# Nanobody mutations against a CRISPR-associated protein

The nanobody covers a patch of strands, with adjoining helices and loops, on a CRISPR-associated protein from Campylobacterales (possibly a single domain of it).

Target sequence: MPKTLFILLNHALTDAQKSEAKKRFGIENFVNITNEKWSNIPPELENISEFLSEFALSLKSNAKKGDYLLIQGDFGATYALVRFALNLGITPIYATTKRISLEAIENGIKVIKKSFIHERFREFREFD

Starting nanobody: EVQLVESGGGLVQAGGSLRLSCVASGIDSNKYFMAWYRQPPGNERDWVATIFAGNKDDADSVKGRFTVSRDNAKNTLYLQMNSLEPEDTATYYCWDKREEIWGQGTLVTVSS

Predicted structure:
Amino acid sequence: MPKTLFILLNHALTDAQKSEAKKRFGIENFVNITNEKWSNIPPELENISEFLSEFALSLKSNAKKGDYLLIQGDFGATYALVRFALNLGITPIYATTKRISLEAIENGIKVIKKSFIHERFREFREFD
Amino acid sequence: EVQLVESGGGLVQAGGSLRLSCVASGIDSNKYFMAWYRQPPGNERDWVATIFAGNKDDADSVKGRFTVSRDNAKNTLYLQMNSLEPEDTATYYCWDKREEIWGQGTLVTVSS
């Protein structure tokens, strides 16, 4: 059965990230379940469960045990869906980055620019 | 009962175009996670493209050349293949994740 990486991110995956997912987790296909609501979690709501229900339903209806969820966004929404994913038997992950300094030439002058590069995927794990 | 039937395969010369169809029966929702796979002769099945709720993803090997789409009124998934190369020669399969069902496939042969 093909393993799927479900994606809840505010940005697209790079080719390097897709390659890592295939090599490390045996991912065979990718599906983005993000929409505009993921980027706009209402700050005024005390309880966001109803707001998140479409994402939960997408996972519950389509995900199989052994699938992965790549998720980054609002802290509360992320925690809720990470717990939901774990209860479904799928593995929630997130991306880490490293900050690097690069030399560039601007108007004939060397400058130092800061950039962020993908380092690895990491699983959300319970602390015990 | 869910069934998937692919069609539209055939012989095409390199640089040409072809459109594959996958008619789904027993599914009445446009929210099903569906994908195209292909199996080159003597090789494993490879993922080609996925569609879900209007979101589309494709493999790097076909990016910019293949486009997945869906006509919900006809319950049909399409794969538009442009700029075909001999390496695209394969049997193309439609797949539904929810029911874990494959179609029988449609053969695409790209001649040089």

All structures and binding effects here are computed, not measured. Numbering is sequential along each chain, and residues belong to the nanobody unless marked as the target's. Each candidate is compared with the parent sequence, the best design so far.

## Valine in place of Phe33

Problem: What does shrinking this CDR1 side chain do?

Solution: The modelled interface improves, and valine is carried forward. Phenylalanine lies against target Thr4, Phe6 and Val31. Valine keeps only the Val31 contact but adds packing and a backbone hydrogen bond with target Asn62, perhaps by letting the loop settle closer.

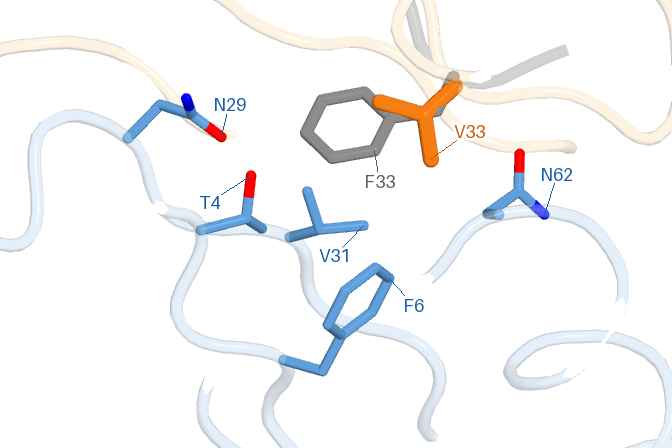
Valine in place of Phe33 near target Val31 and Asn62, with the old side chain gray, the new orange and target residues blue. Each close-up shows one of several predicted models, with close polar atoms joined by dashes; a bond that most other predictions lack is treated as absent in the text.

## Tyrosine in place of Phe52

Problem: Does an added hydroxyl in CDR2 matter?

Solution: Predicted binding is essentially unchanged, so the parent stays. Both rings touch target Val31, Ile33 and Ser58. Tyrosine's new hydrogen bond to Ser58 may only repay the cost of shedding water.

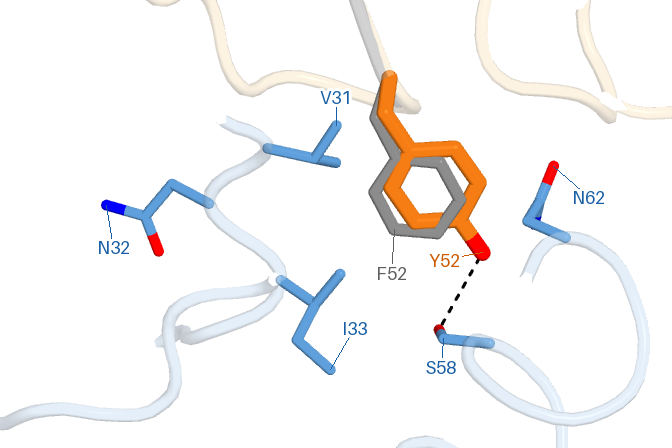
Tyrosine in place of Phe52, near target Val31, Ile33 and Ser58.

## Glycine in place of Lys31, histidine in place of Lys97

Problem: How does replacing these CDR1 and CDR3 lysines fare?

Solution: The modelled interface deteriorates sharply. Position 31 grazes target Asn62 either way. Histidine, shorter and mostly neutral, trades Lys97's salt bridge with target Asp67 for a hydrogen bond and loses the bond to target Thr4. That plausibly hurts, though two CDR2 hydrogen bonds also vanish.

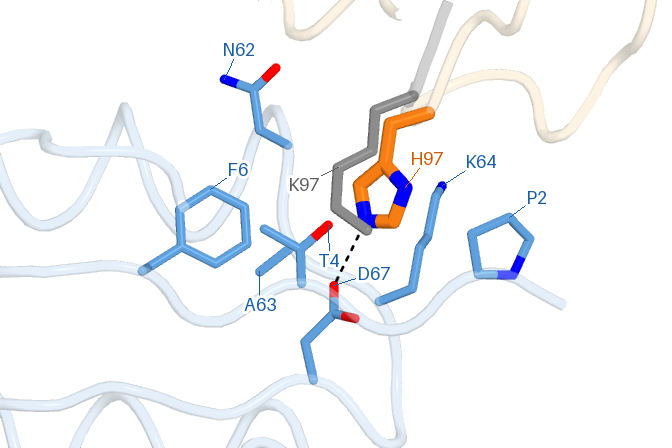
Histidine in place of Lys97, near target Thr4, Phe6 and Asp67.

## Leucine in place of Phe52, aspartate in place of Glu100

Problem: What follows from smaller side chains in CDR2 and CDR3?

Solution: The result is a predicted gain, and both mutations join the parent sequence. Leucine retains target Val31 but leaves Ile33 and Ser58; aspartate retains target Met1 but leaves Lys64. Asp57 newly touches target Val31, yet the contacts do not readily explain the gain.

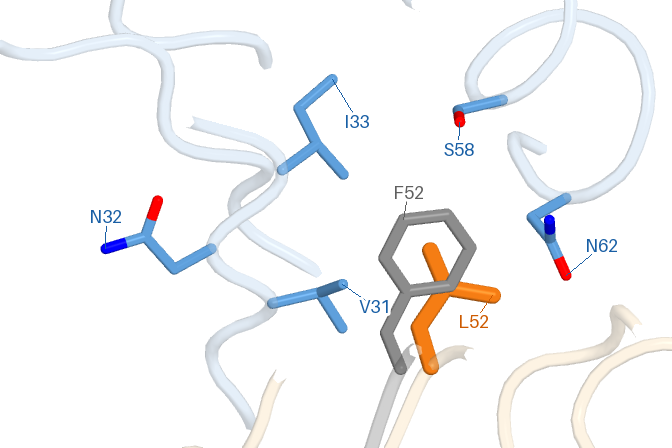
Leucine in place of Phe52, near target Val31, Ile33 and Ser58.

## Tryptophan in place of Thr50, isoleucine in place of Asn55

Problem: How does a more hydrophobic CDR2 perform?

Solution: It is predicted to bind far worse, with no reliable placement on the target. In the parent, Thr50 and Asn55 hydrogen-bond to the backbone of target Phe30 and Asn32, respectively. The replacements probably cannot reproduce those bonds.

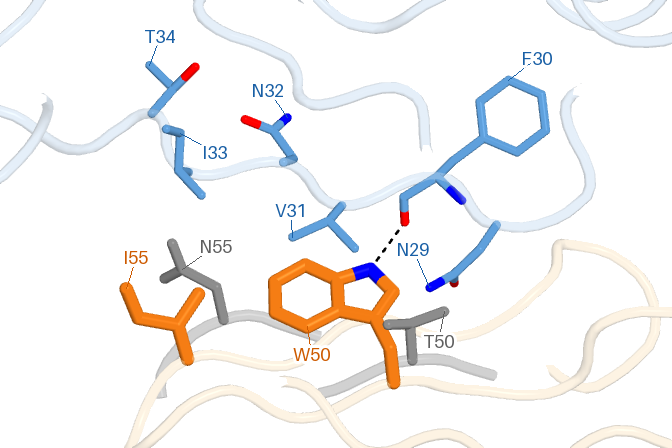
Tryptophan in place of Thr50 and isoleucine in place of Asn55, along target Asn29 to Thr34.

## Serine in place of Leu52, tyrosine in place of Arg98

Problem: What do these CDR2 and CDR3 mutations do together?

Solution: The modelled interaction gets much weaker. Tyrosine preserves the backbone bond to target Lys64, but serine only brushes target Val31, where leucine packs, and Thr50 loses that contact too. Reduced hydrophobic cover is a likely cause, though arginine's charge also goes.

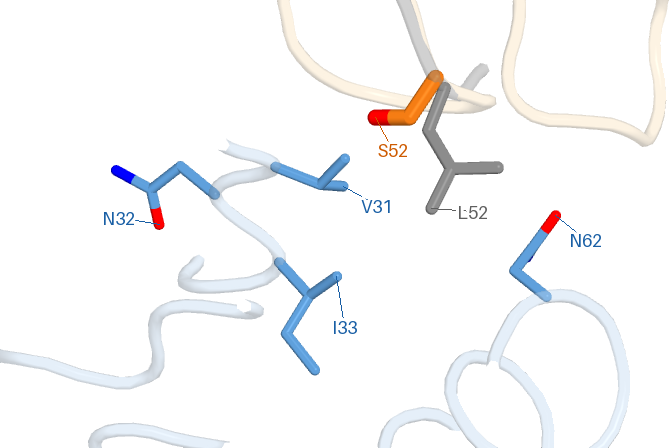
Serine in place of Leu52, near target Val31 and Asn32.

## Histidine in place of Asn55, leucine in place of Asp57

Problem: How does this CDR2 pair compare with the parent?

Solution: The pair is computed to be unfavorable. Both original residues hydrogen-bond to the backbone of target Asn32, and neither replacement does. Histidine bonds to the target Thr34 backbone instead and leucine keeps aspartate's packing, apparently without compensating.

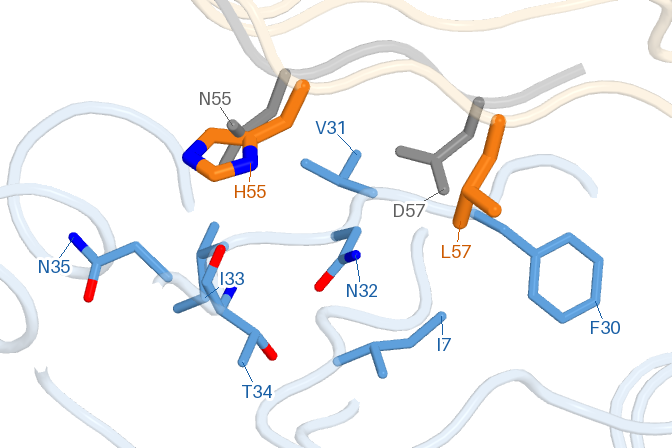
Histidine in place of Asn55 and leucine in place of Asp57, near target Asn32 and Thr34.

## Glycine in place of Val33, proline in place of Asn55

Problem: What happens with altered backbone flexibility in CDR1 and CDR2?

Solution: A large predicted loss follows, and the binding position becomes uncertain. Glycine lacks the side chain that meets target Val31 and Asn62, while proline cannot donate a hydrogen bond to target Asn32. Either might also distort its loop.

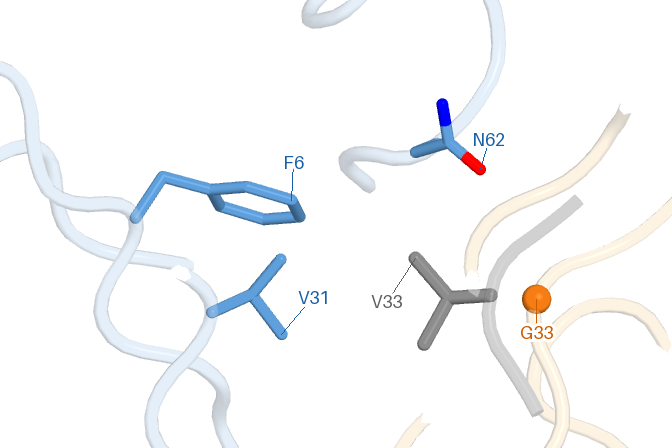
Glycine in place of Val33, near target Val31 and Asn62.

## Leucine in place of Met34, aspartate in place of Glu99

Problem: Do conservative mutations in CDR1 and CDR3 register?

Solution: The modelled interaction gets stronger, and both are kept. Neither position steadily touches the target, before or after, so the effect is probably indirect. Thr50 gains packing on target Asn29, Asn55 regains a bond to the target Thr34 backbone, and Lys97 again rests on target Thr4.

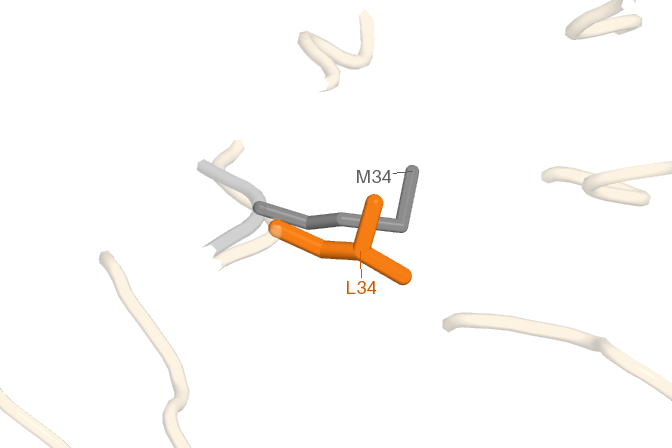
Leucine in place of Met34, with no target residue close enough to draw.

## Tyrosine in place of Asn55, leucine in place of Arg98

Problem: How do these CDR2 and CDR3 mutations affect predicted binding?

Solution: It becomes far worse, and no trustworthy arrangement emerges. Tyrosine removes the amide that bonds to the backbone of target Asn32 and Thr34. Arg98 bonds to target Lys64 through its own backbone, which leucine could retain, so suspicion leans toward position 55.

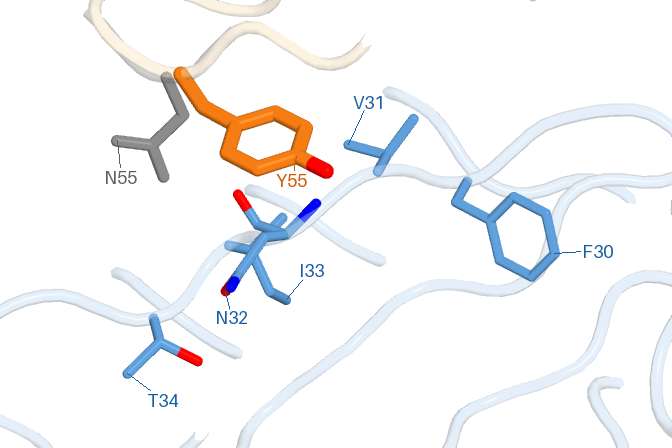
Tyrosine in place of Asn55, near target Asn32 and Thr34.

## Asparagine in place of Trp95

Problem: What does a small polar residue do at this CDR3 position?

Solution: The modelled interface deteriorates. Tryptophan rests against target Pro2, a natural partner for an aromatic ring, whereas asparagine makes no lasting contact.

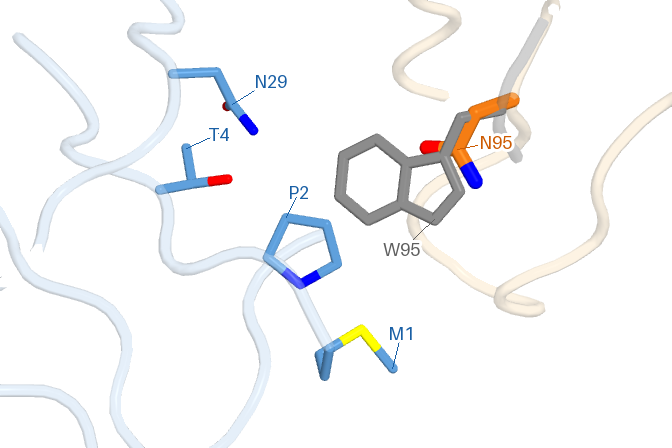
Asparagine in place of Trp95, near target Pro2.

## Leucine in place of Thr50

Problem: How does this single CDR2 mutation fare?

Solution: It is computed to be strongly unfavorable. Leucine still touches target Asn29 and Val31 but has no hydroxyl for the Phe30 backbone. Trp47 and Asp57 also lose contact with target Phe30, suggesting that threonine seats its neighbors.

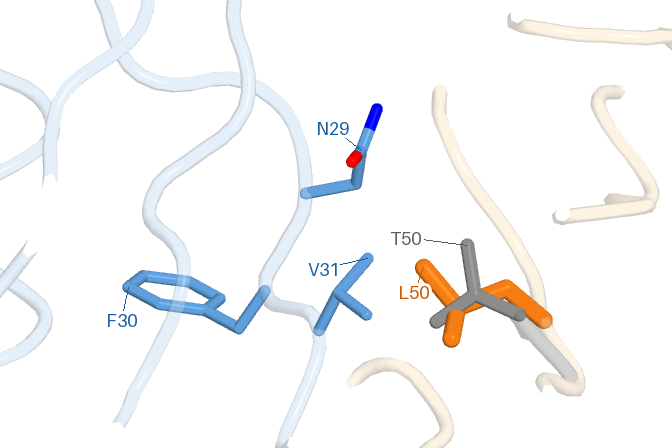
Leucine in place of Thr50, beside target Asn29, Phe30 and Val31.

## Arginine in place of Lys31, isoleucine in place of Thr50

Problem: What comes of pairing these CDR1 and CDR2 mutations?

Solution: The candidate is predicted to bind worse. Arginine keeps the backbone bond to target Asn62 and adds contact with target Leu57. Isoleucine is branched like threonine but loses the bond to target Phe30, the likelier source of the decline.

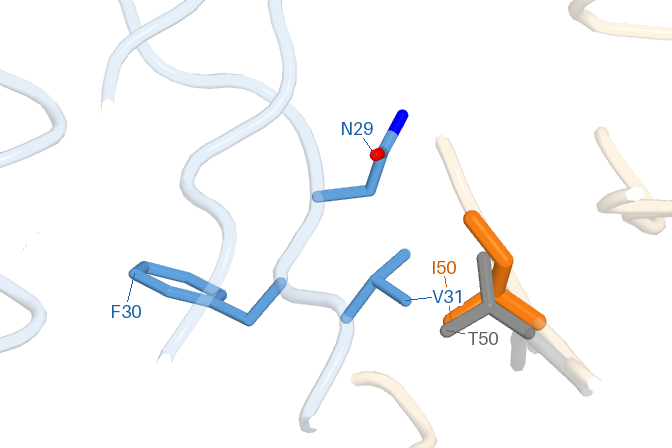
Isoleucine in place of Thr50, beside target Asn29, Phe30 and Val31.

## Aspartate in place of Thr50, histidine in place of Asp57

Problem: Can other polar residues serve in CDR2?

Solution: These bring a large predicted loss. Aspartate bonds to target Asn29, giving up the Phe30 backbone and threonine's packing. Histidine touches only target Phe30 and drops the Asn32 backbone bond. Polarity alone seems insufficient.

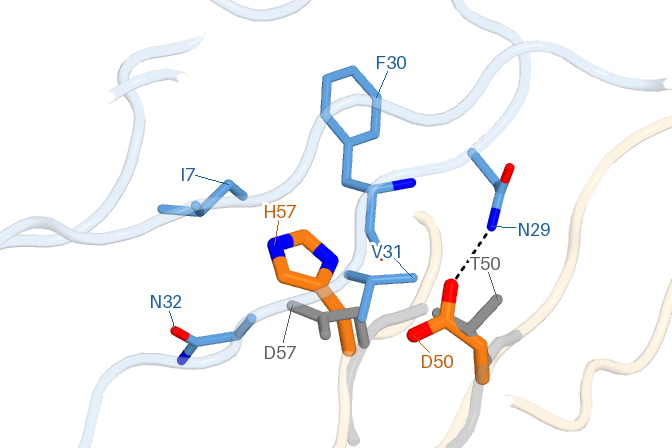
Aspartate in place of Thr50 and histidine in place of Asp57, along target Asn29 to Asn32.

## Leucine in place of Thr50, tyrosine in place of Asp100

Problem: How does this CDR2 mutation behave alongside a CDR3 aromatic?

Solution: The modelled interaction is much weaker, with no dependable docking. Leucine, which cannot make threonine's bond to target Phe30, is already costly alone. The effect of replacing Asp100, which touches target Met1, stays unresolved.

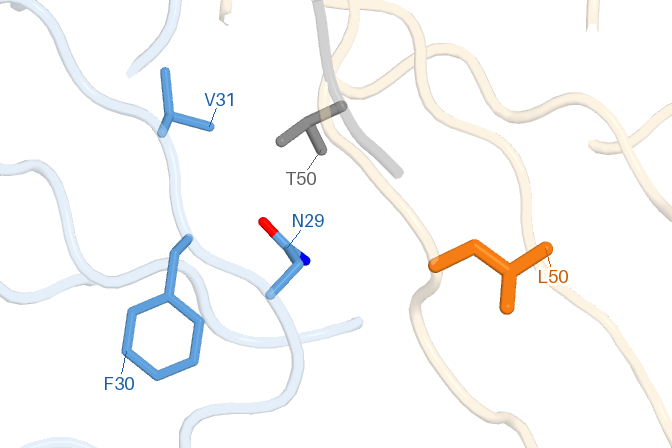
Leucine in place of Thr50 near target Phe30, with the candidate laid onto the earlier design's pose.

## Threonine in place of Lys56, asparagine in place of Asp100

Problem: Does removing a charge from both CDR2 and CDR3 matter?

Solution: The modelled interface holds level, and the parent stays. Position 56 has no stable target contact either way, and asparagine touches target Met1 as aspartate does.

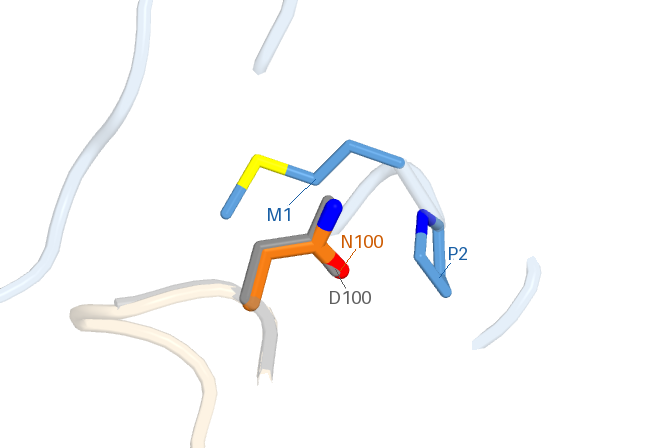
Asparagine in place of Asp100, near target Met1 and Pro2.

## Isoleucine in place of Lys31, asparagine in place of Asp57

Problem: What do neutral residues do at these CDR1 and CDR2 positions?

Solution: Predicted binding is about the same, so neither is adopted. Isoleucine keeps the backbone bond to target Asn62. Asparagine packs less but preserves the bond to the target Asn32 backbone, which may matter more than charge.

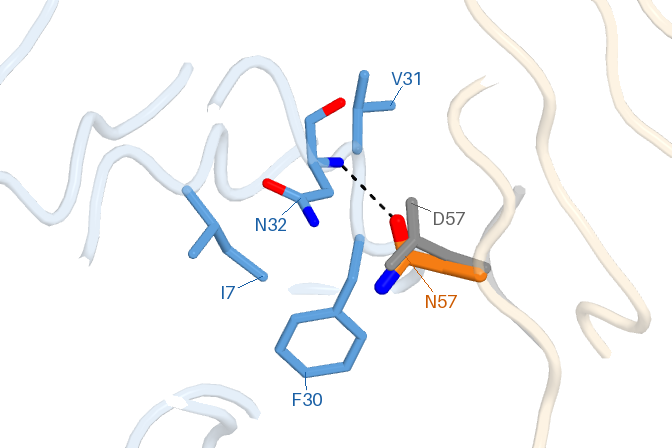
Asparagine in place of Asp57, near target Phe30 and Asn32.

## Glutamate in place of Lys97, leucine in place of Asp100

Problem: How does rearranging the charges of CDR3 fare?

Solution: The pair is computed to be highly unfavorable, leaving no credible complex. Lys97 meets target Thr4, Phe6 and Asp67, and glutamate would probably turn the Asp67 salt bridge into repulsion. Leucine's share, beside target Met1, is unknown.

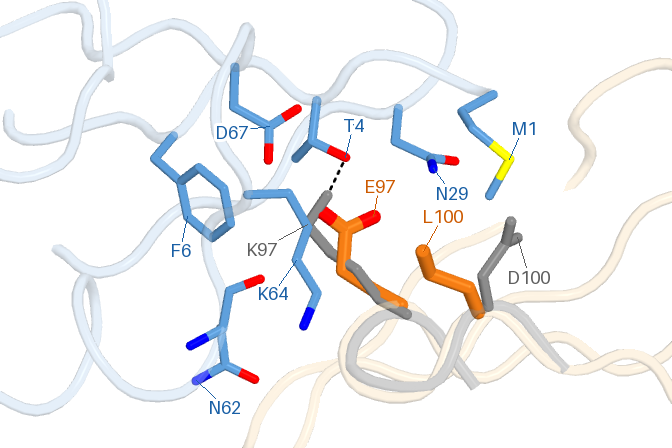
Glutamate in place of Lys97 and leucine in place of Asp100, near target Met1, Thr4 and Asp67.

## What the predictions favor

The best design carries Val33, Leu34, Leu52, Asp99 and Asp100. It is predicted to bind far better than the start, with a confidently modelled interface.

Final nanobody: EVQLVESGGGLVQAGGSLRLSCVASGIDSNKYVLAWYRQPPGNERDWVATILAGNKDDADSVKGRFTVSRDNAKNTLYLQMNSLEPEDTATYYCWDKRDDIWGQGTLVTVSS

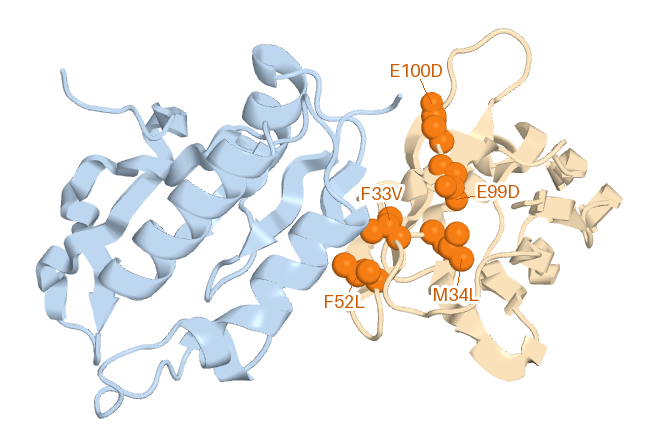
The final complex, with the target pale blue, the nanobody pale orange and the changed side chains as orange spheres.

The predictions favor small polar CDR2 residues that hydrogen-bond to the target backbone from Phe30 to Thr34: threonine at 50, asparagine at 55, and aspartate or asparagine at 57. Target Val31 suits moderate hydrophobic cover from Val33 and Leu52. Target Pro2 suits the ring of Trp95, flanked by the untested framework residues Tyr37 and Trp102, and target Asp67 suits the long, positive Lys97.

Positions 31 and 56 look more tolerant. Avoid replacing Thr50 or Trp95. On the less certain evidence of paired mutations, also avoid bulky or nonpolar residues at 55 and 57, tiny ones at 33 and 52, and loss of the positive charge at 97.